How does a protein grip a small greasy patch surrounded by charge? On this helix-turn-helix domain-containing protein from Bacillaceae, tryptophan, leucine and valine lie among lysines, an arginine and an aspartate. A binder has to cover the nonpolar surface while compensating any charged group that it takes out of water.

Target sequence: MKEVTGKQLERLRNKEGWSKSDVARKLGIKTVSTYANWEYGIRQPDHEMLVKIADLYNVSTDFLLGREVEKSNLSLAFEDGGESLTPDEEEHLEAELKKYRELKKRFMSEKNRDNS

Starting nanobody: QVQLVESGGGSVQAGGSLRLSCAASGKTLSFRTLGWFRQAPGKEREGVAALNPRRGRAYYADSVKGRFTVSLDNAKNTVYLQMNSLKPEDTALYYCAAARRGPGYSLFPDDYDYWGQGTQVTVSA

All structures and binding effects described here are inferred by computation, not observed in experiments. Residues are numbered sequentially along each chain, without an antibody numbering scheme.

The starting nanobody works mainly through two of its three binding loops. In CDR2, its R55, R57 and Y59 gather around target D55. In CDR3, its P103, G104 and Y105 meet target L56, while its F108 and D111 reach target R25 and K26. Each step makes one or two replacements in the current lead, the best nanobody so far.

## Step 1: D110→E

D110 in CDR3 has no stable contact with the target. With glutamate in its place, the nanobody is predicted to bind better and becomes the current lead. E110 forms a salt bridge with target R25, probably because an extra methylene group brings the same charge within reach. Binder R101 also settles against target E83.

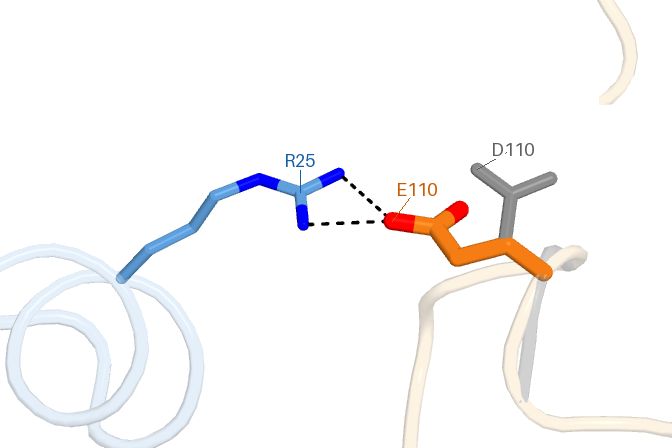
D110→E, with the old side chain in gray, the new one in orange and target R25 in blue. Throughout, dashed lines are the polar contacts of just the one model drawn; the description keeps to bonds found in a majority of the models.

## Step 2: R100→S and P109→E

Both positions are in CDR3, where R100 grazes target T86 and P87, and P109 has no lasting partner. Predicted binding is essentially unchanged, and the pair is not kept.

Neither new side chain engages the target, but the nanobody shifts. Its N52 and R55 gain hydrogen bonds to the target backbone, while its R32 and R54 lose salt bridges to target E90 and E91. Gains and losses may cancel.

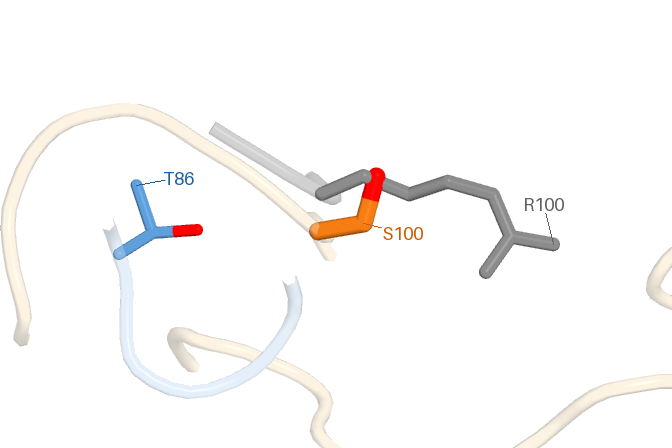
R100→S beside target T86.

## Step 3: R32→K and E110→D

R32 in CDR1 lies against target N58 and P87, hydrogen-bonds to the backbone of target L85 and pairs with target E90. Binder E110 holds target R25. The double replacement is predicted to bind far worse and is dropped.

K32 only brushes target N58, D110 loses the salt bridge, and binder R54 lets go of target P87 and E91. Keeping a charge need not preserve reach or hydrogen-bonding geometry, although the loss cannot be divided between the two replacements.

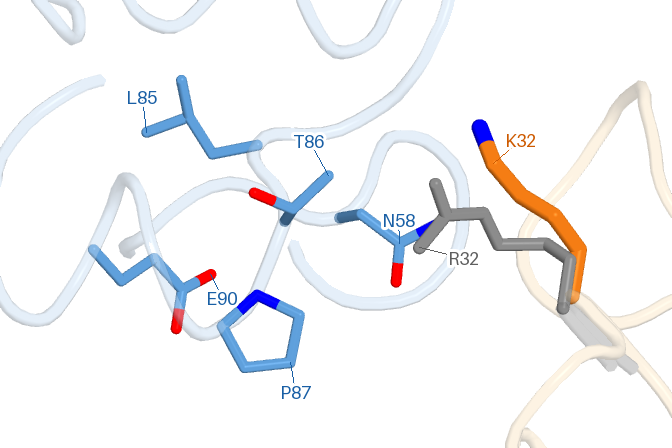
R32→K with target N58, L85, P87 and E90.

## Step 4: Y105→F and D113→S

In CDR3, Y105 rests on target D55 and L56 and hydrogen-bonds to the backbone of target K52, while D113 makes no persistent contact. Predicted binding improves, and both replacements enter the current lead.

F105 gives up the hydrogen bond and packs against all three target residues. Binder R55 gains packing on target D55, and binder R101 loses its contacts with target S84 and T86. A wholly nonpolar ring may fit better, but this step alone cannot separate that from removing the charge at 113.

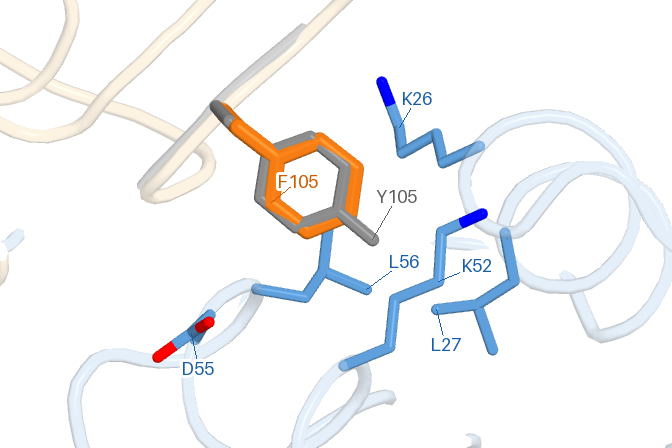
Y105→F among target K26, L27, K52, D55 and L56.

## Step 5: E110→Y

Tyrosine replaces the CDR3 glutamate that pairs with target R25. Predicted binding is sharply reduced, so E110 stays. Y110 merely skims target R25 and K26. Together with the result for aspartate, this suggests that the position needs both a negative charge and the length to deliver it.

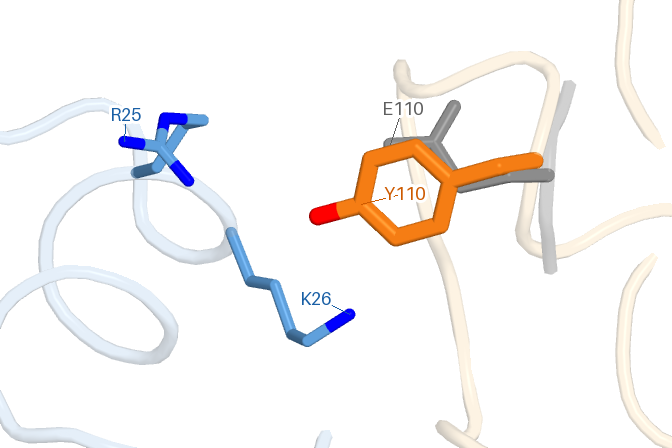
E110→Y next to target R25 and K26.

## Step 6: R100→L

R100 in CDR3 makes only glancing contact with target P87. Leucine leaves predicted binding about the same and is not adopted. It lightly touches target T86 and P87. New polar contacts appear elsewhere, including those from binder S30 and R54 to target D88, but bring no evident benefit.

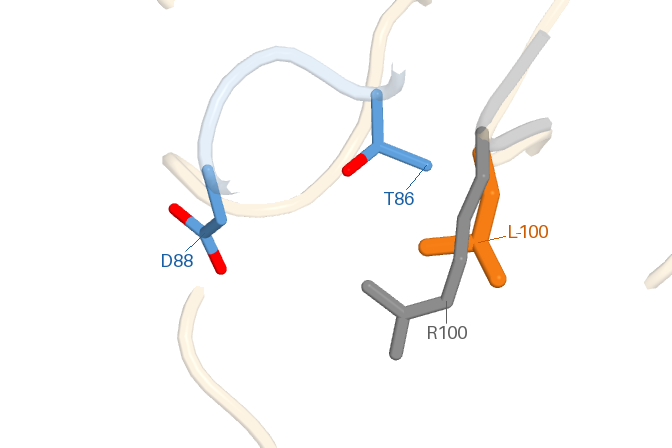
R100→L near target T86 and D88.

## Step 7: R100→S

The same arginine, still just brushing target P87, now becomes serine with no accompanying replacement. This design is predicted to bind better and takes over as the current lead.

S100 has no stable target contact, but the nanobody repositions, and its N52 and R55 gain hydrogen bonds to the backbone of target D55 and N58, respectively. Removing a bulky side chain may let CDR2 seat more closely, which leucine would not allow. These bonds also appear in step 2, where P109→E or the different parent design may mask a benefit.

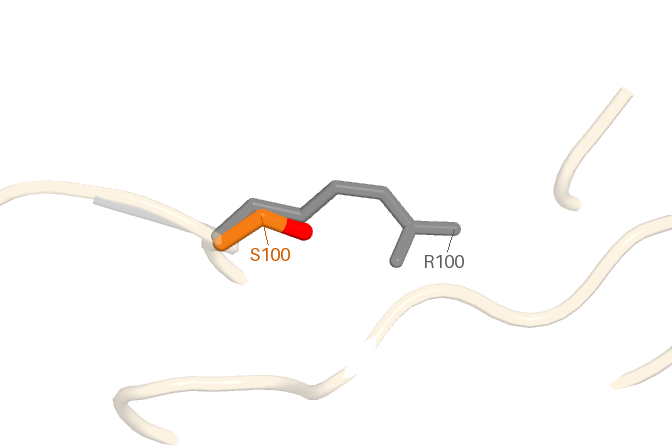
R100→S, with the old binder laid onto the new pose.

## Step 8: F105→E

F105 in CDR3 presses against target K52, D55 and L56. With glutamate there, the design is predicted to bind far worse and is discarded. No reliable bound arrangement emerges, so there are no new contacts to read. Plausibly, the ring's packing is lost and the added negative charge is repelled by target D55.

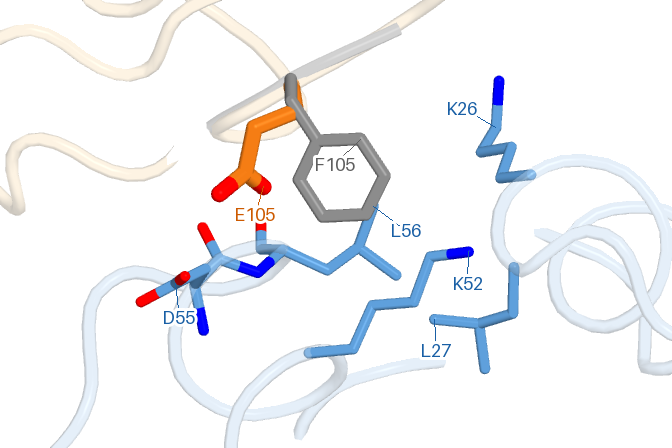
F105→E laid onto the earlier pose, with target K52, D55 and L56.

## Step 9: R54→L

R54 in CDR2 leans on target N58. Predicted binding is little changed by leucine, and the current lead keeps arginine. L54 packs against the same residue, which suggests that this contact does not depend on charge.

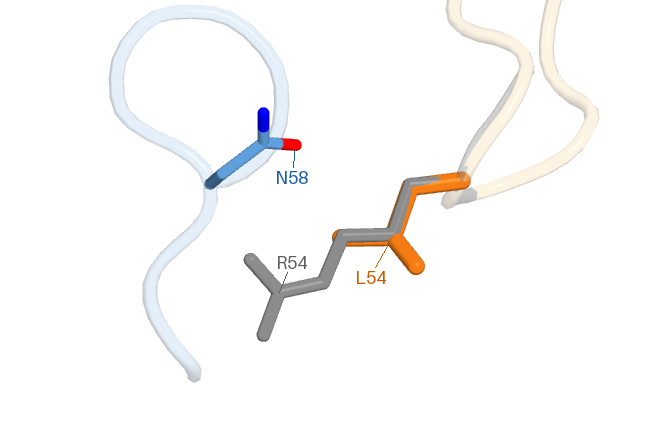
R54→L beside target N58.

## Step 10: F105→Y

This replacement restores the hydroxyl to the CDR3 ring lying on target K52, D55 and L56. Predicted binding is greatly reduced, and F105 is retained.

Y105 recovers its hydrogen bond to the backbone of target K52 but no longer packs against that residue. Because binder S113 stays in place, this step isolates the advantage of phenylalanine. The hydrogen bond may not repay the cost of stripping water from the hydroxyl and making room for it.

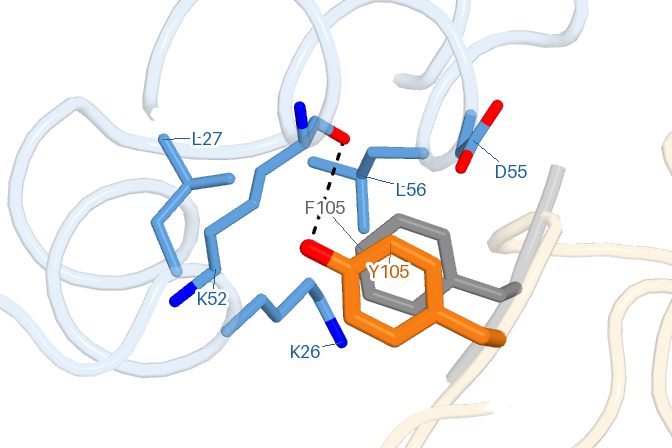
F105→Y with target K52, D55 and L56.

## Step 11: G104→I

G104 in CDR3 forms a backbone-to-backbone hydrogen bond with target L56. The isoleucine variant is predicted to bind far worse and is set aside. Its position on the target cannot be modelled with confidence. A branched side chain probably obstructs the close approach of the two backbones, or disfavors a loop shape that glycine adopts easily.

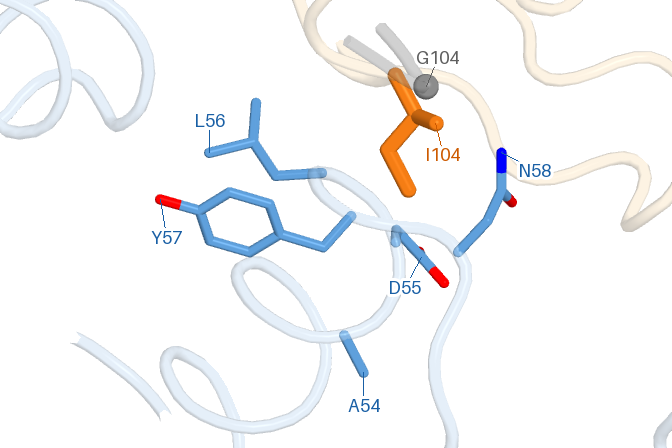
G104→I laid onto the earlier pose, alongside target A54 through N58.

## Step 12: F105→L

Leucine offers a nonaromatic but still hydrophobic substitute for the ring that contacts target K52, D55 and L56. Predicted binding falls steeply, so the current lead stands. The variant has no dependable modelled complex. Hydrophobicity alone seems insufficient, perhaps because a smaller, branched side chain cannot cover the same surface as a flat ring.

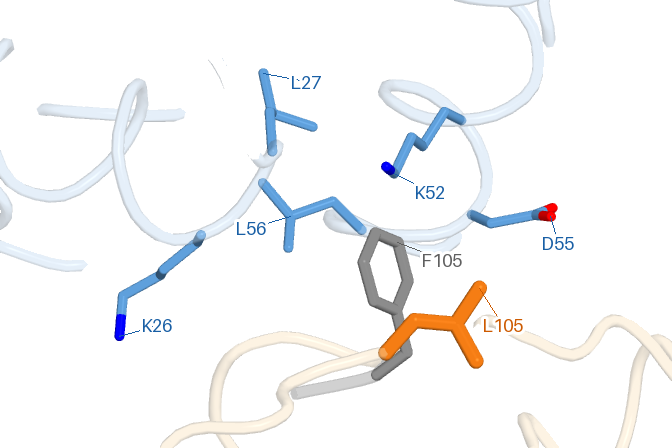
F105→L laid onto the earlier pose, near target K52, D55 and L56.

## Step 13: R57→K

R57 in CDR2 packs against target V51 and D55 and forms a salt bridge with the latter. The lysine version is predicted to bind worse and is not kept.

K57 hardly reaches either residue, and binder N52 and R55 lose the backbone hydrogen bonds gained in step 7. Arginine's broad guanidinium group may hold the aspartate in a way that steadies the rest of the loop.

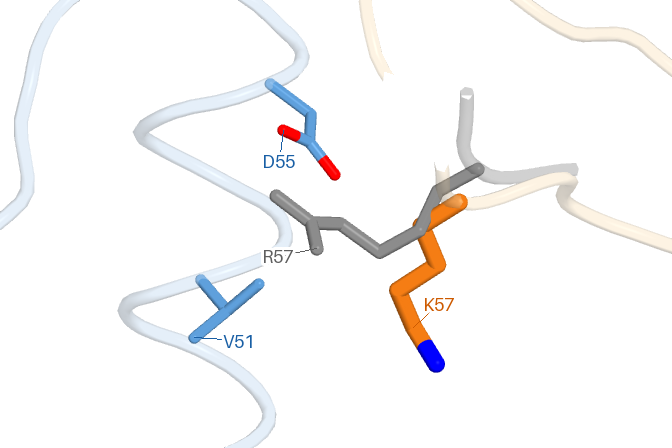
R57→K facing target V51 and D55.

## Step 14: F108→V

F108 in CDR3 lies against target R25. Valine strongly reduces predicted binding and is rejected. V108 has no lasting target contact, and the nanobody shifts. Valine is probably too short to replace the broad face that phenylalanine offers the arginine.

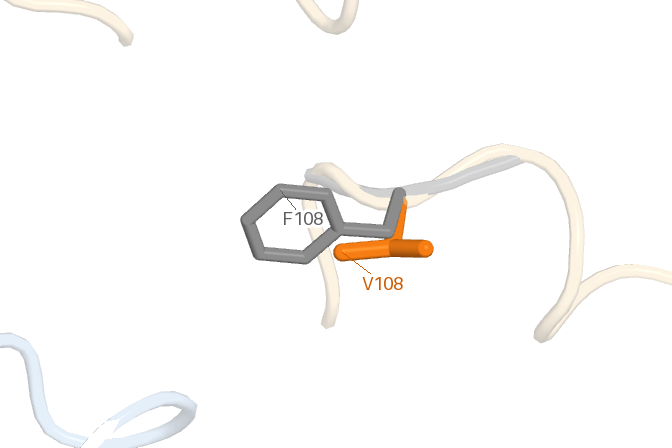
F108→V, with the old binder laid onto the new pose.

## Step 15: F105→H and F108→T

Two CDR3 rings change together: F105, on target K52, D55 and L56, and F108, on target R25. The variant is predicted to bind far worse, and neither replacement is carried forward. No trustworthy pose is found. Smaller, more polar side chains likely weaken the packing, though their separate effects are unknown.

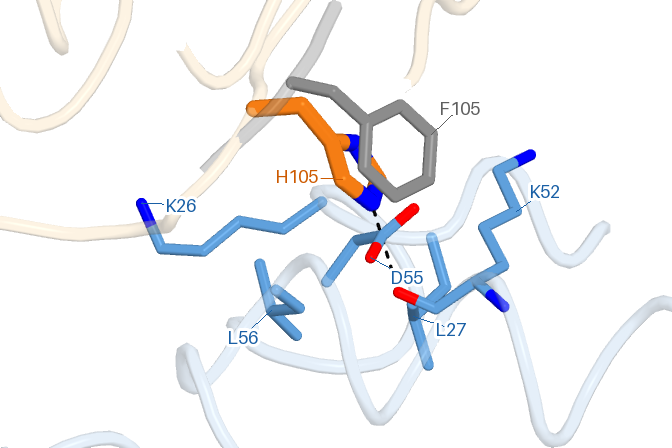
F105→H with target K26, L27, K52, D55 and L56.

## Step 16: R32→F

In the current lead, R32 of CDR1 only grazes target Y57 and N58. Predicted binding is roughly unchanged with phenylalanine, so arginine stays.

F32 finds no steady partner, the pose moves, and binder R55 loses its hydrogen bond to the backbone of target N58. The tolerance may arise because R32 has already lost most of the contacts it has going into step 3.

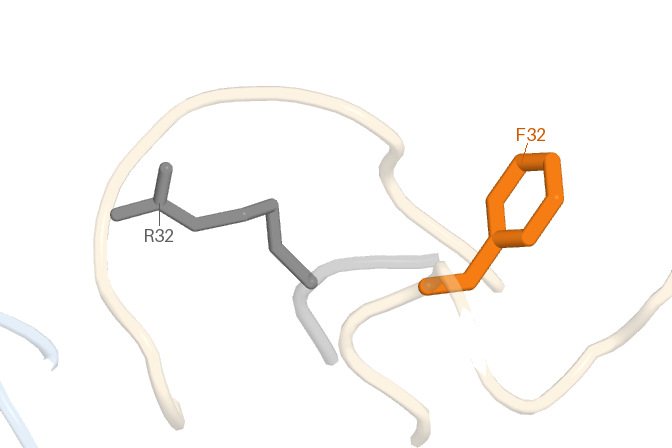
R32→F, with the old binder laid onto the new pose.

## Step 17: F105→D

A short acid replaces the CDR3 ring that covers target K52, D55 and L56. Predicted binding is much reduced, and the replacement is dropped. The bound arrangement is again uncertain. Like glutamate, aspartate presumably sacrifices packing while putting a like charge near target D55.

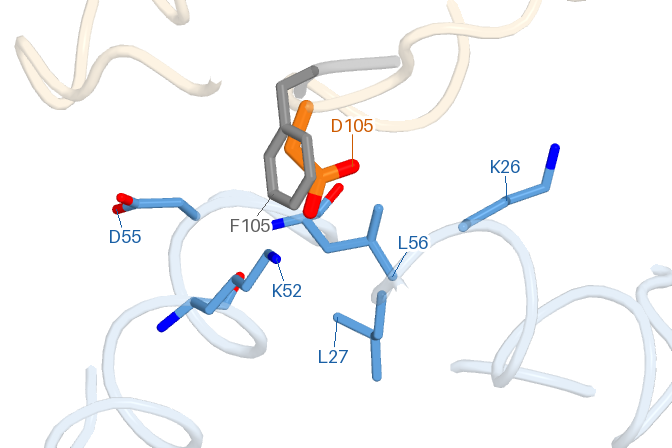
F105→D laid onto the earlier pose, beside target K52, D55 and L56.

## Step 18: L29→M

L29 in CDR1 has no regular contact with the target. Methionine leaves predicted binding about where it is and is not adopted. M29 makes no steady contact either, consistent with a position outside the interface.

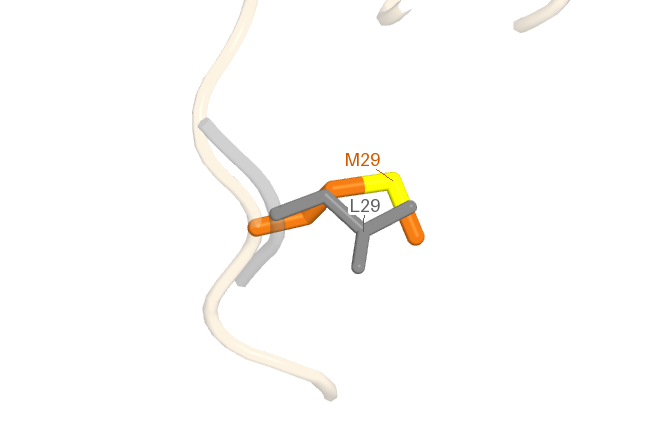
L29→M, with the old binder laid onto the new pose.

## What this target wants

The best design is the one from step 7, carrying R100→S, Y105→F, D110→E and D113→S. It is predicted to bind far better than the starting nanobody, and its interface is modelled with confidence.

Final sequence: QVQLVESGGGSVQAGGSLRLSCAASGKTLSFRTLGWFRQAPGKEREGVAALNPRRGRAYYADSVKGRFTVSLDNAKNTVYLQMNSLKPEDTALYYCAAASRGPGFSLFPEDYSYWGQGTQVTVSA

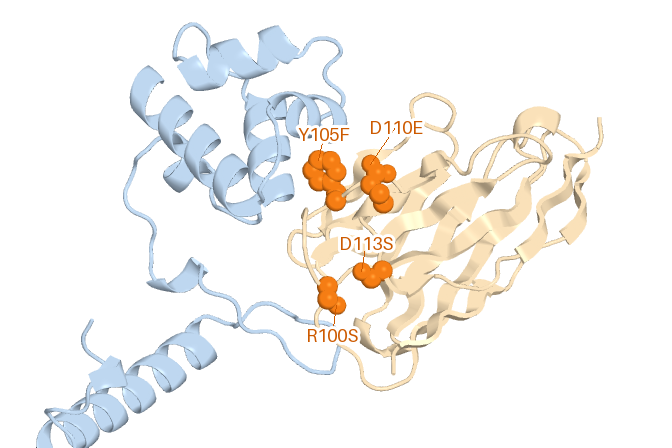
The final complex, with the target in pale blue, the binder in pale orange and the side chains that differ from the start as orange spheres.

The predictions favor a polar CDR2 network around target D55 and N58. Binder R55 and R57 supply salt bridges to the aspartate, while binder N52 and Y59 add hydrogen bonds. Arginine is preferred to lysine at 57, and a small serine at binder position 100 appears to help the network indirectly.

In CDR3, the modelled interface places P103 against target W18 and L56. The predictions favor glycine at binder position 104 for the backbone hydrogen bond, and phenylalanine at 105 to cover target K52, D55 and L56. Target R25 is best served by a ring at binder position 108 and glutamate at 110, with binder D111 pairing with target K26.

Binder positions 29, 32 and 54 tolerate the replacements tried in the final design. The predictions argue against bulk at 104, against a hydroxyl, an acid or leucine at 105, against shrinking the side chain at 108, and against giving up either length or charge at 110.